# Mutating a minibinder against a Streptomyces WXG100 protein

The target was a WXG100 family type VII secretion target from an unclassified Streptomyces.

Target sequence: MSGDPAKVENPRRQALVRLKSDIEHEMRDLTGLLKKASADVGEKRSWAGRNAKTWHSDIEGRRKVMLAQLGNLIPAVQAEINQAPERVSPAEAKMMRLDLQG

Starting binder: SSAGFLTGPKLAVAMFNVLKIQRKAVGLGDNPSLEDIDRIIRSMGLSLAQLRRVKEAARDLREEVDDPVLIRILEKVIERVERAEREAAAA

All structures and changes in binding described here were predicted by computer, and none was measured in the lab.

## Step 1: F16V/K20N

F16V/K20N, in the binder's first helix, scored far below the starting design, which remained the parent sequence. The ring of F16 had rested against target L19, D22, I23, E26 and L70, while K20 only grazed target E26. The model could not place the variant reliably, so its contacts are unknown. Valine may have been too small for that broad patch, though the loss could also have come from K20N.

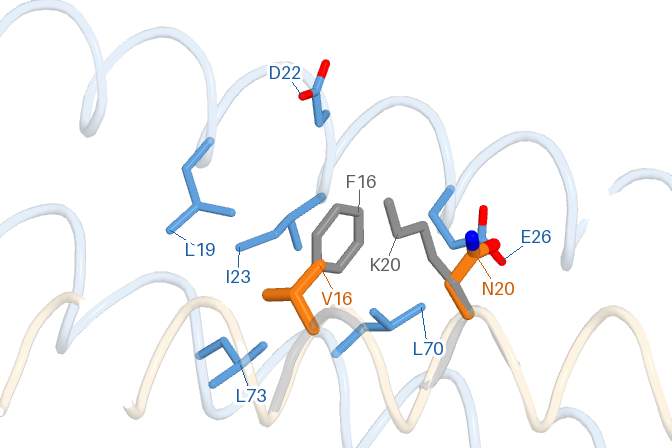
F16V/K20N overlaid on the parent's pose near target L19, I23 and E26, with old side chains in gray, new ones in orange and target residues in blue. These views use one predicted model apiece and draw its polar contacts as dashes; the description keeps to bonds found in a majority of the models.

## Step 2: K10F/Q22I

K10F/Q22I, also in helix 1, ranked lower than the parent sequence and was dropped. K10 had formed a salt bridge with target D99 and a hydrogen bond to its backbone. Phenylalanine lay against target D99 and L100 but could make neither bond. Isoleucine at 22 kept the contact with target M66 while losing the hydrogen bond to target Q69. Both mutations gave up polar interactions, a plausible cost.

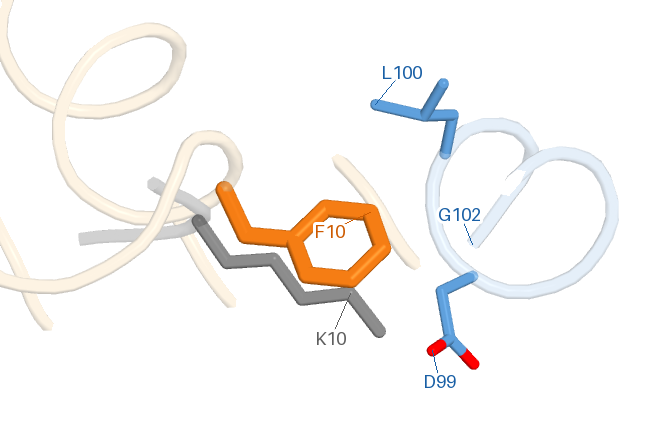
K10F beside target D99, L100 and G102.

## Step 3: V13L/R23V

By the model, V13L/R23V was far less likely to bind, and the parent sequence stayed. In helix 1, V13 had touched target L19, and R23 had reached target L30 while pairing with the charge of target E26. No dependable complex emerged for the variant. Valine has neither arginine's reach nor its charge, making R23V the likelier cause, although it was not tested alone.

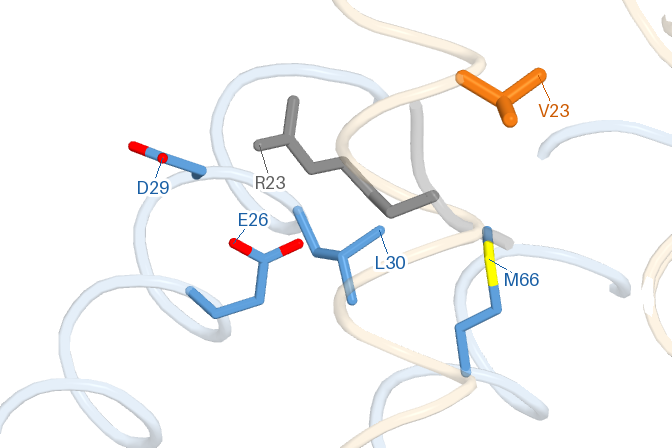
R23V superimposed on the parent's pose, with target E26, D29, L30 and M66.

## Step 4: L61H/D67N

L61H in helix 3 and D67N in the following loop underperformed badly in silico and were discarded. Histidine kept leucine's contact with target Q69 and added a hydrogen bond to it. Neutral asparagine, however, lost the salt bridge between D67 and target R62, and binder L70 also came away from that arginine. A looser hold around target R62 may have outweighed the new bond.

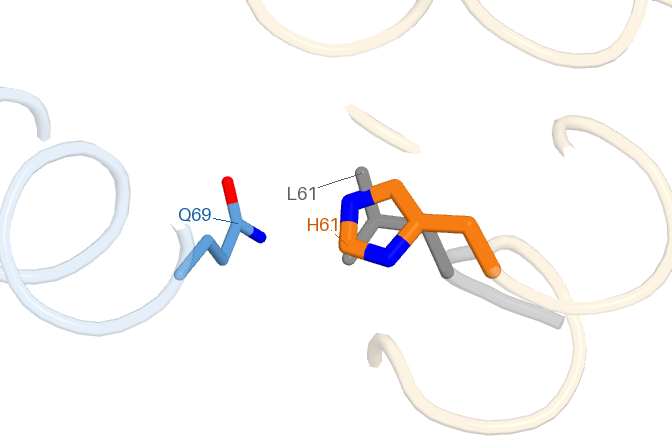
L61H next to target Q69.

## Step 5: P9V/L11A

P9V/L11A, near the start of helix 1, scored below the parent sequence and was not kept. Valine met target R12 and L16 just as proline had, and position 11 made no lasting contact either way. Farther along, binder Q22 lost its hydrogen bond to target Q69, and binder R23 its packing against target E26. The contacts at the mutated sites did not explain the decline.

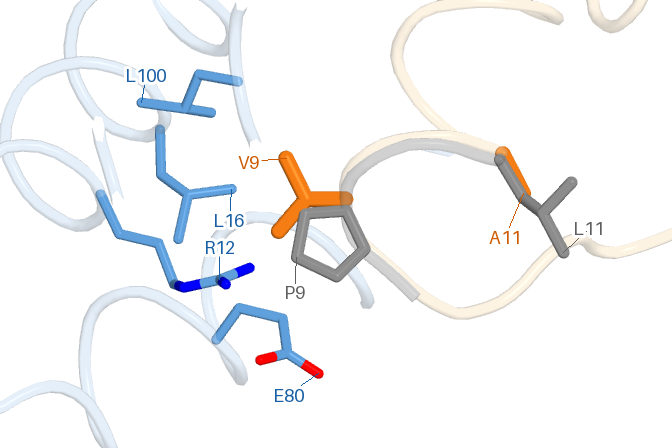
P9V/L11A with target R12, L16, E80 and L100.

## Step 6: F16I/L19I

F16I/L19I ranked about level with the parent sequence, which was retained. Isoleucine at 16 touched only target L19 and I23, while isoleucine at 19 preserved the contacts with target Q69 and L70. Elsewhere in helix 1, K20 settled against target E26 and R23 against target D29. An aromatic ring at 16 thus appeared dispensable, perhaps because isoleucine still covered the hydrophobic center of the patch.

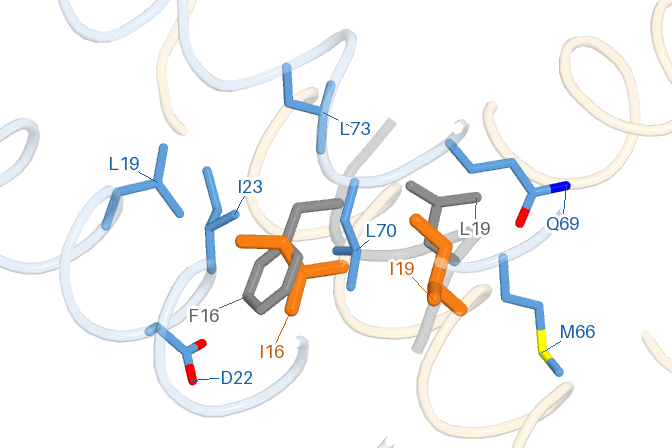
F16I/L19I facing target L19, I23, Q69 and L70.

## Step 7: F5Y/L61K

F5Y, in the opening loop, and L61K together ranked far lower and were set aside. Neither residue at 5 engaged the target, and lysine at 61 still touched target Q69. However, binder Q22 lost its hydrogen bond to that glutamine, binder R23 shifted its packing from target E26 to M66, and binder L70 left target R62. A charge at 61 may have unsettled the nearby packing.

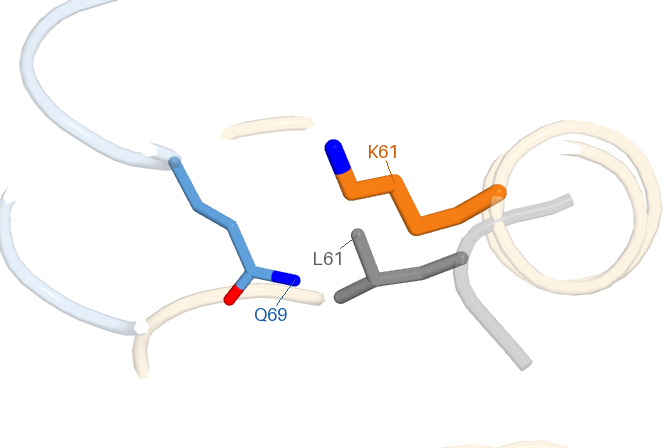
L61K alongside target Q69.

## Step 8: D30E

The single mutation D30E, in the loop after helix 1, scored about the same as the parent sequence and was not adopted. Aspartate had only brushed target R62, and the longer glutamate found no stable partner. There was apparently little to lose at this edge of the interface.

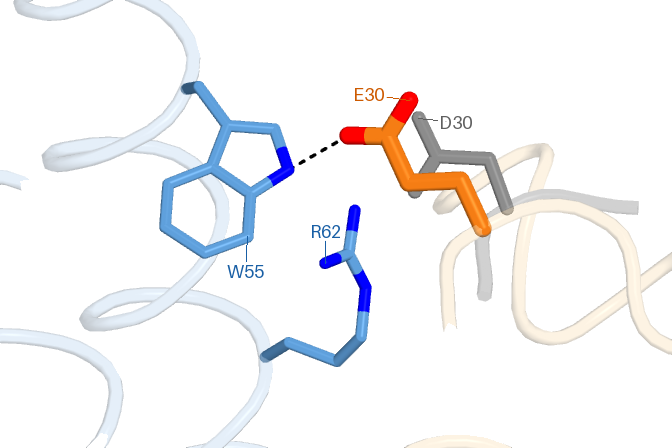
D30E near target W55 and R62.

## Step 9: F16Y/L61Q

F16Y/L61Q was about as likely to bind as the parent sequence, by the model, and did not replace it. Tyrosine kept phenylalanine's contacts apart from target L70. Glutamine at 61 stayed against target Q69 and hydrogen-bonded to it, while binder Q22 lost its own bond there, possibly an even trade. Binder K20 and R23 also gained contacts with target E26 and D29, respectively.

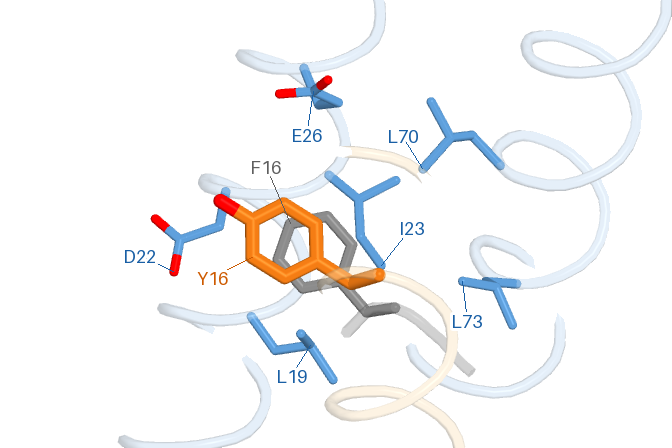
F16Y among target L19, D22, I23 and E26.

## Step 10: P9D/Q22L

P9D/Q22L scored far below the parent sequence and was rejected. Aspartate at 9 formed a salt bridge with target R12, but gave up proline's contact with target L16 and sat near the like charge of target E80. Leucine at 22 held neither target M66 nor Q69.

The binder shifted, picking up contacts with target M27, D29 and L33 while K10 lost its bonds to target D99 and V13 left target L19. Charge repulsion may have contributed, and the new salt bridge did not rescue the pair.

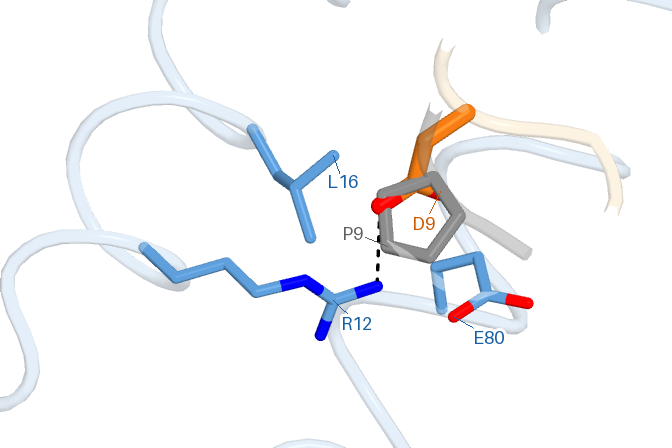
P9D with target R12, L16 and E80.

## Step 11: G27E

G27E, late in helix 1, outperformed the parent sequence in silico and took its place. Glycine had made no lasting contact, whereas glutamate lay against target L33. That partner is hydrophobic, so the gain may have come from the carbon stretch of the new side chain. Glutamate also favors a helix more than glycine does.

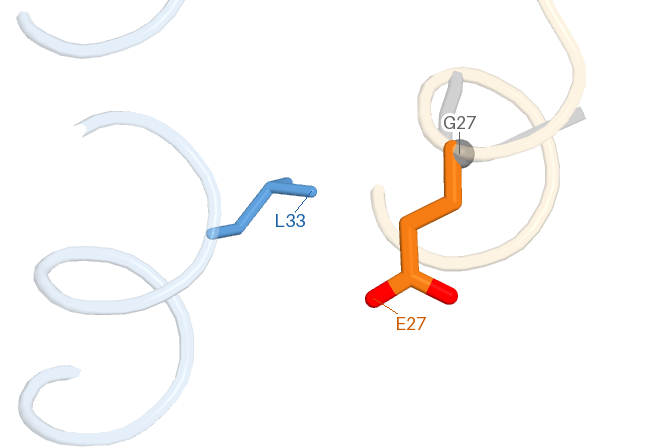
G27E beside target L33.

## Step 12: L19V/D67Y

L19V/D67Y ranked far lower than the new parent sequence and was dropped. Valine at 19 retained target Q69 and L70 and added M66, but tyrosine at 67 lost the salt bridge to target R62. The binder moved, taking its V69 and L70 off that arginine and its V26 off target M66. Binder D66 paired with target R62 instead, apparently without compensating. As in step 4, a large fall accompanied the removal of D67.

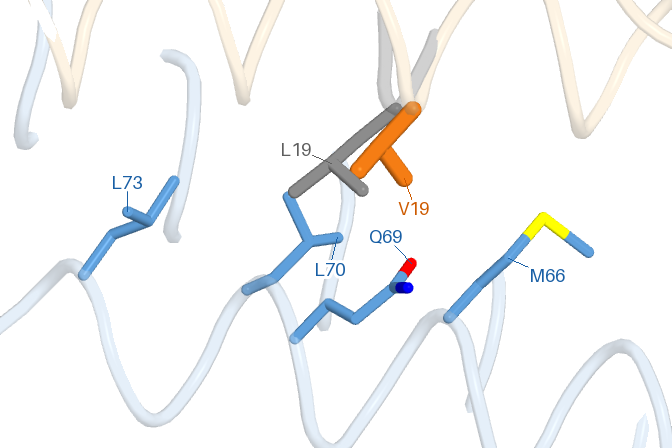
L19V near target M66, Q69, L70 and L73.

## Step 13: G8H/L70D

With G8H/L70D, the model found binding far less likely, so the parent sequence stood. G8, just before helix 1, had skimmed target E80, and histidine found no firm contact. Binder L70, in helix 4, had nestled against target R62, V65 and M66, all of which aspartate lost. The binder changed position, and its Q22 and L61 let go of target Q69. A charge probably suited that largely hydrophobic spot poorly, though histidine's bulk could also have mattered.

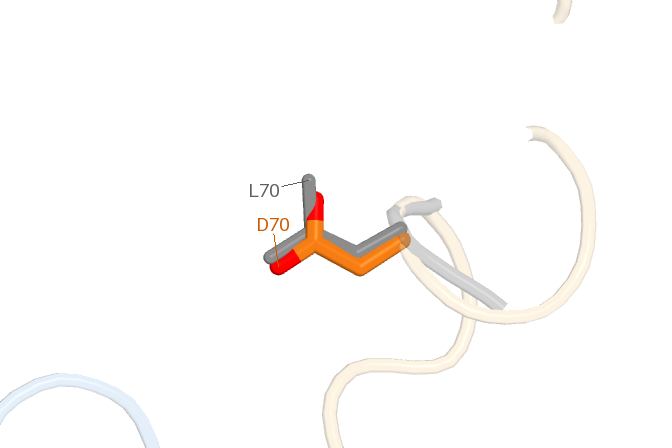
L70D with the old binder overlaid on the new pose and no target residue near enough to draw.

## Step 14: V13R/K20H

V13R/K20H scored above the parent sequence and was carried forward with G27E. Arginine kept valine's contact with target L19 and added a salt bridge to target D22. Histidine lay against target E26, as lysine had in this parent, and also hydrogen-bonded to it. Binder R23 gained a salt bridge with target D29. Together the mutations seemed to match helix 1 more closely to this row of acidic residues.

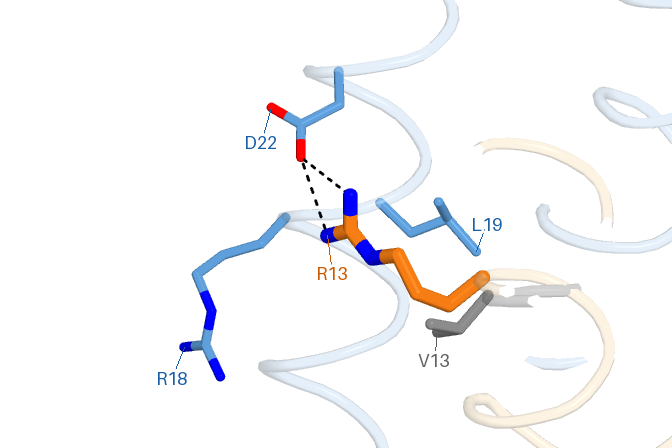
V13R with target R18, L19 and D22.

## Step 15: K10Q/R13V

K10Q/R13V underperformed in silico and was not retained. Glutamine preserved the hydrogen bond to the backbone of target D99 but lost the salt bridge and packing there. The return to valine kept target L19 and removed the bridge to target D22. Binder P9 and R53 also lost their links to target L100 and G102, respectively. Taking positive charge away from acidic partners was a likely cost.

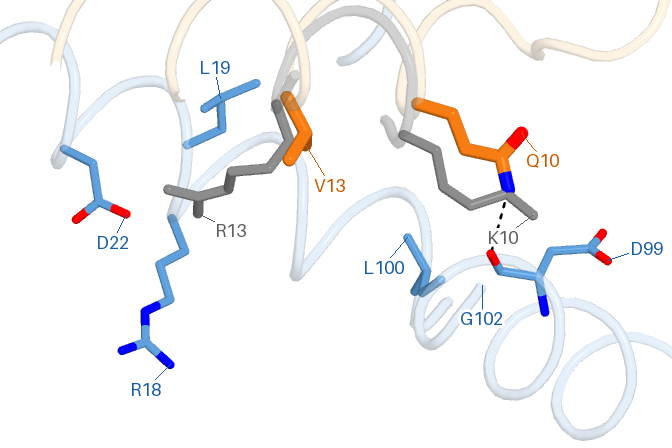
K10Q/R13V near target L19, D22, D99 and L100.

## Step 16: Q22R/E27N

Q22R/E27N ranked lower, leaving the parent sequence unchanged. Arginine still hydrogen-bonded to target Q69 but no longer touched target M66. Asparagine exchanged the contact with target L33 for a hydrogen bond to target R63. Both positions lost hydrophobic partners, which the added bond may not have offset.

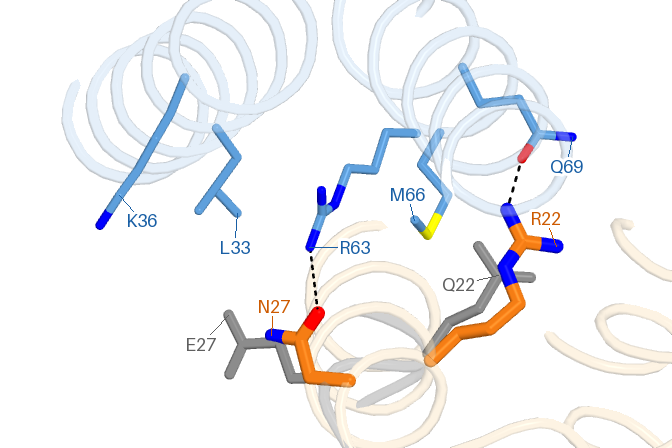
Q22R/E27N with target L33, R63, M66 and Q69.

## Step 17: K10W/L19V

K10W/L19V scored on a par with the parent sequence and was not taken forward. Tryptophan lost lysine's bonds but spread across target R12, D99 and L100, perhaps making up for them with surface area. Valine at 19 again added target M66 to Q69 and L70. Elsewhere, a contact with target D29 appeared, while binder P9, F16 and E27 lost some packing. The tolerance of L19V here pointed toward D67Y as the main problem in step 12.

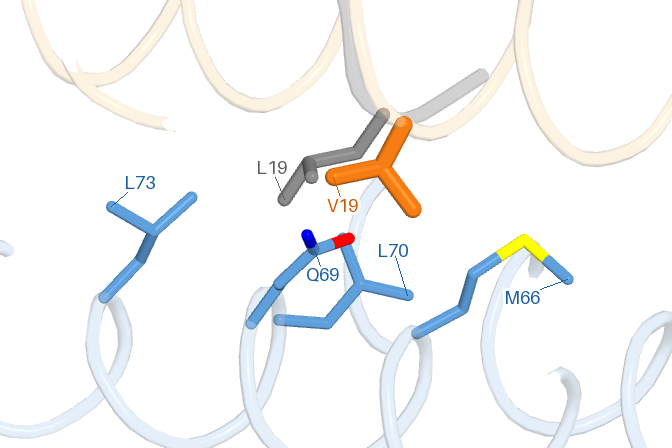
L19V facing target M66, Q69, L70 and L73.

## Step 18: L11G/A12L

L11G/A12L, early in helix 1, ranked higher than the parent sequence and was kept. Position 11 had no steady partner before or after. Alanine at 12 had scarcely reached target L19, L73 and V77, whereas leucine settled against target A76, V77 and E80. Filling that space was the likelier source of the gain, although the two mutations were not separated.

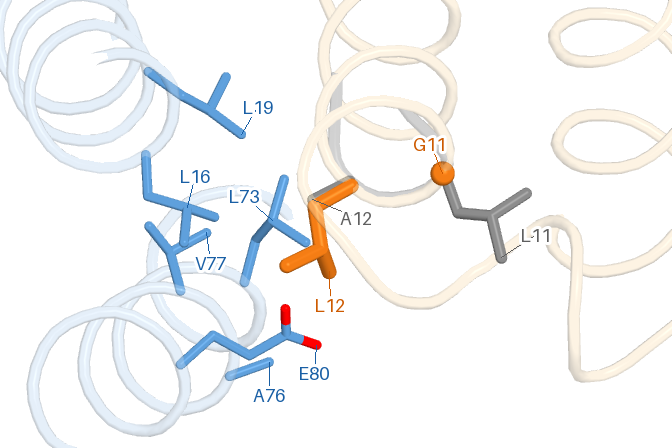
L11G/A12L near target L73, A76, V77 and E80.

## The resulting design: L11G/A12L/V13R/K20H/G27E

The best design combined steps 11, 14 and 18. It ranked far higher than the start and had a confidently predicted interface.

Final binder: SSAGFLTGPKGLRAMFNVLHIQRKAVELGDNPSLEDIDRIIRSMGLSLAQLRRVKEAARDLREEVDDPVLIRILEKVIERVERAEREAAAA

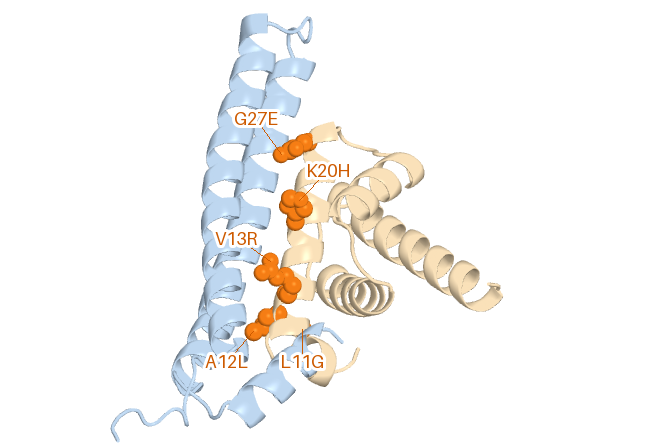
The whole final complex, with the target in pale blue, the binder in pale orange and side chains that differ from the start as orange spheres.

## What this target wants from a binder

The predictions favored a first helix with a hydrophobic face. Leucine at binder position 12 reached target A76 and V77, M15 met target L73, and an aliphatic residue at 19 covered target Q69 and L70. Position 16 accepted phenylalanine, tyrosine or isoleucine, while the pair containing the smaller valine fared poorly. At 27, glutamate reaching target L33 was the only gain traced to a single mutation.

Beside that face, the model preferred partners for the target's acids: arginine at 13 for D22, and histidine at 20 and arginine at 23 for E26. Lysine at 10 suited target D99, although tryptophan was tolerated in one pair. Glutamine at 22 hydrogen-bonded to target Q69, and every pair that replaced it ranked lower.

Beyond helix 1, the predictions favored leucine or glutamine at 61, aspartate at 67 for target R62, and leucine at 70 against target V65. With the caveat that the evidence came from paired mutations, they argued against shortening binder R23, removing the charge at 67, placing histidine or lysine at 61, and putting aspartate at 9 or 70.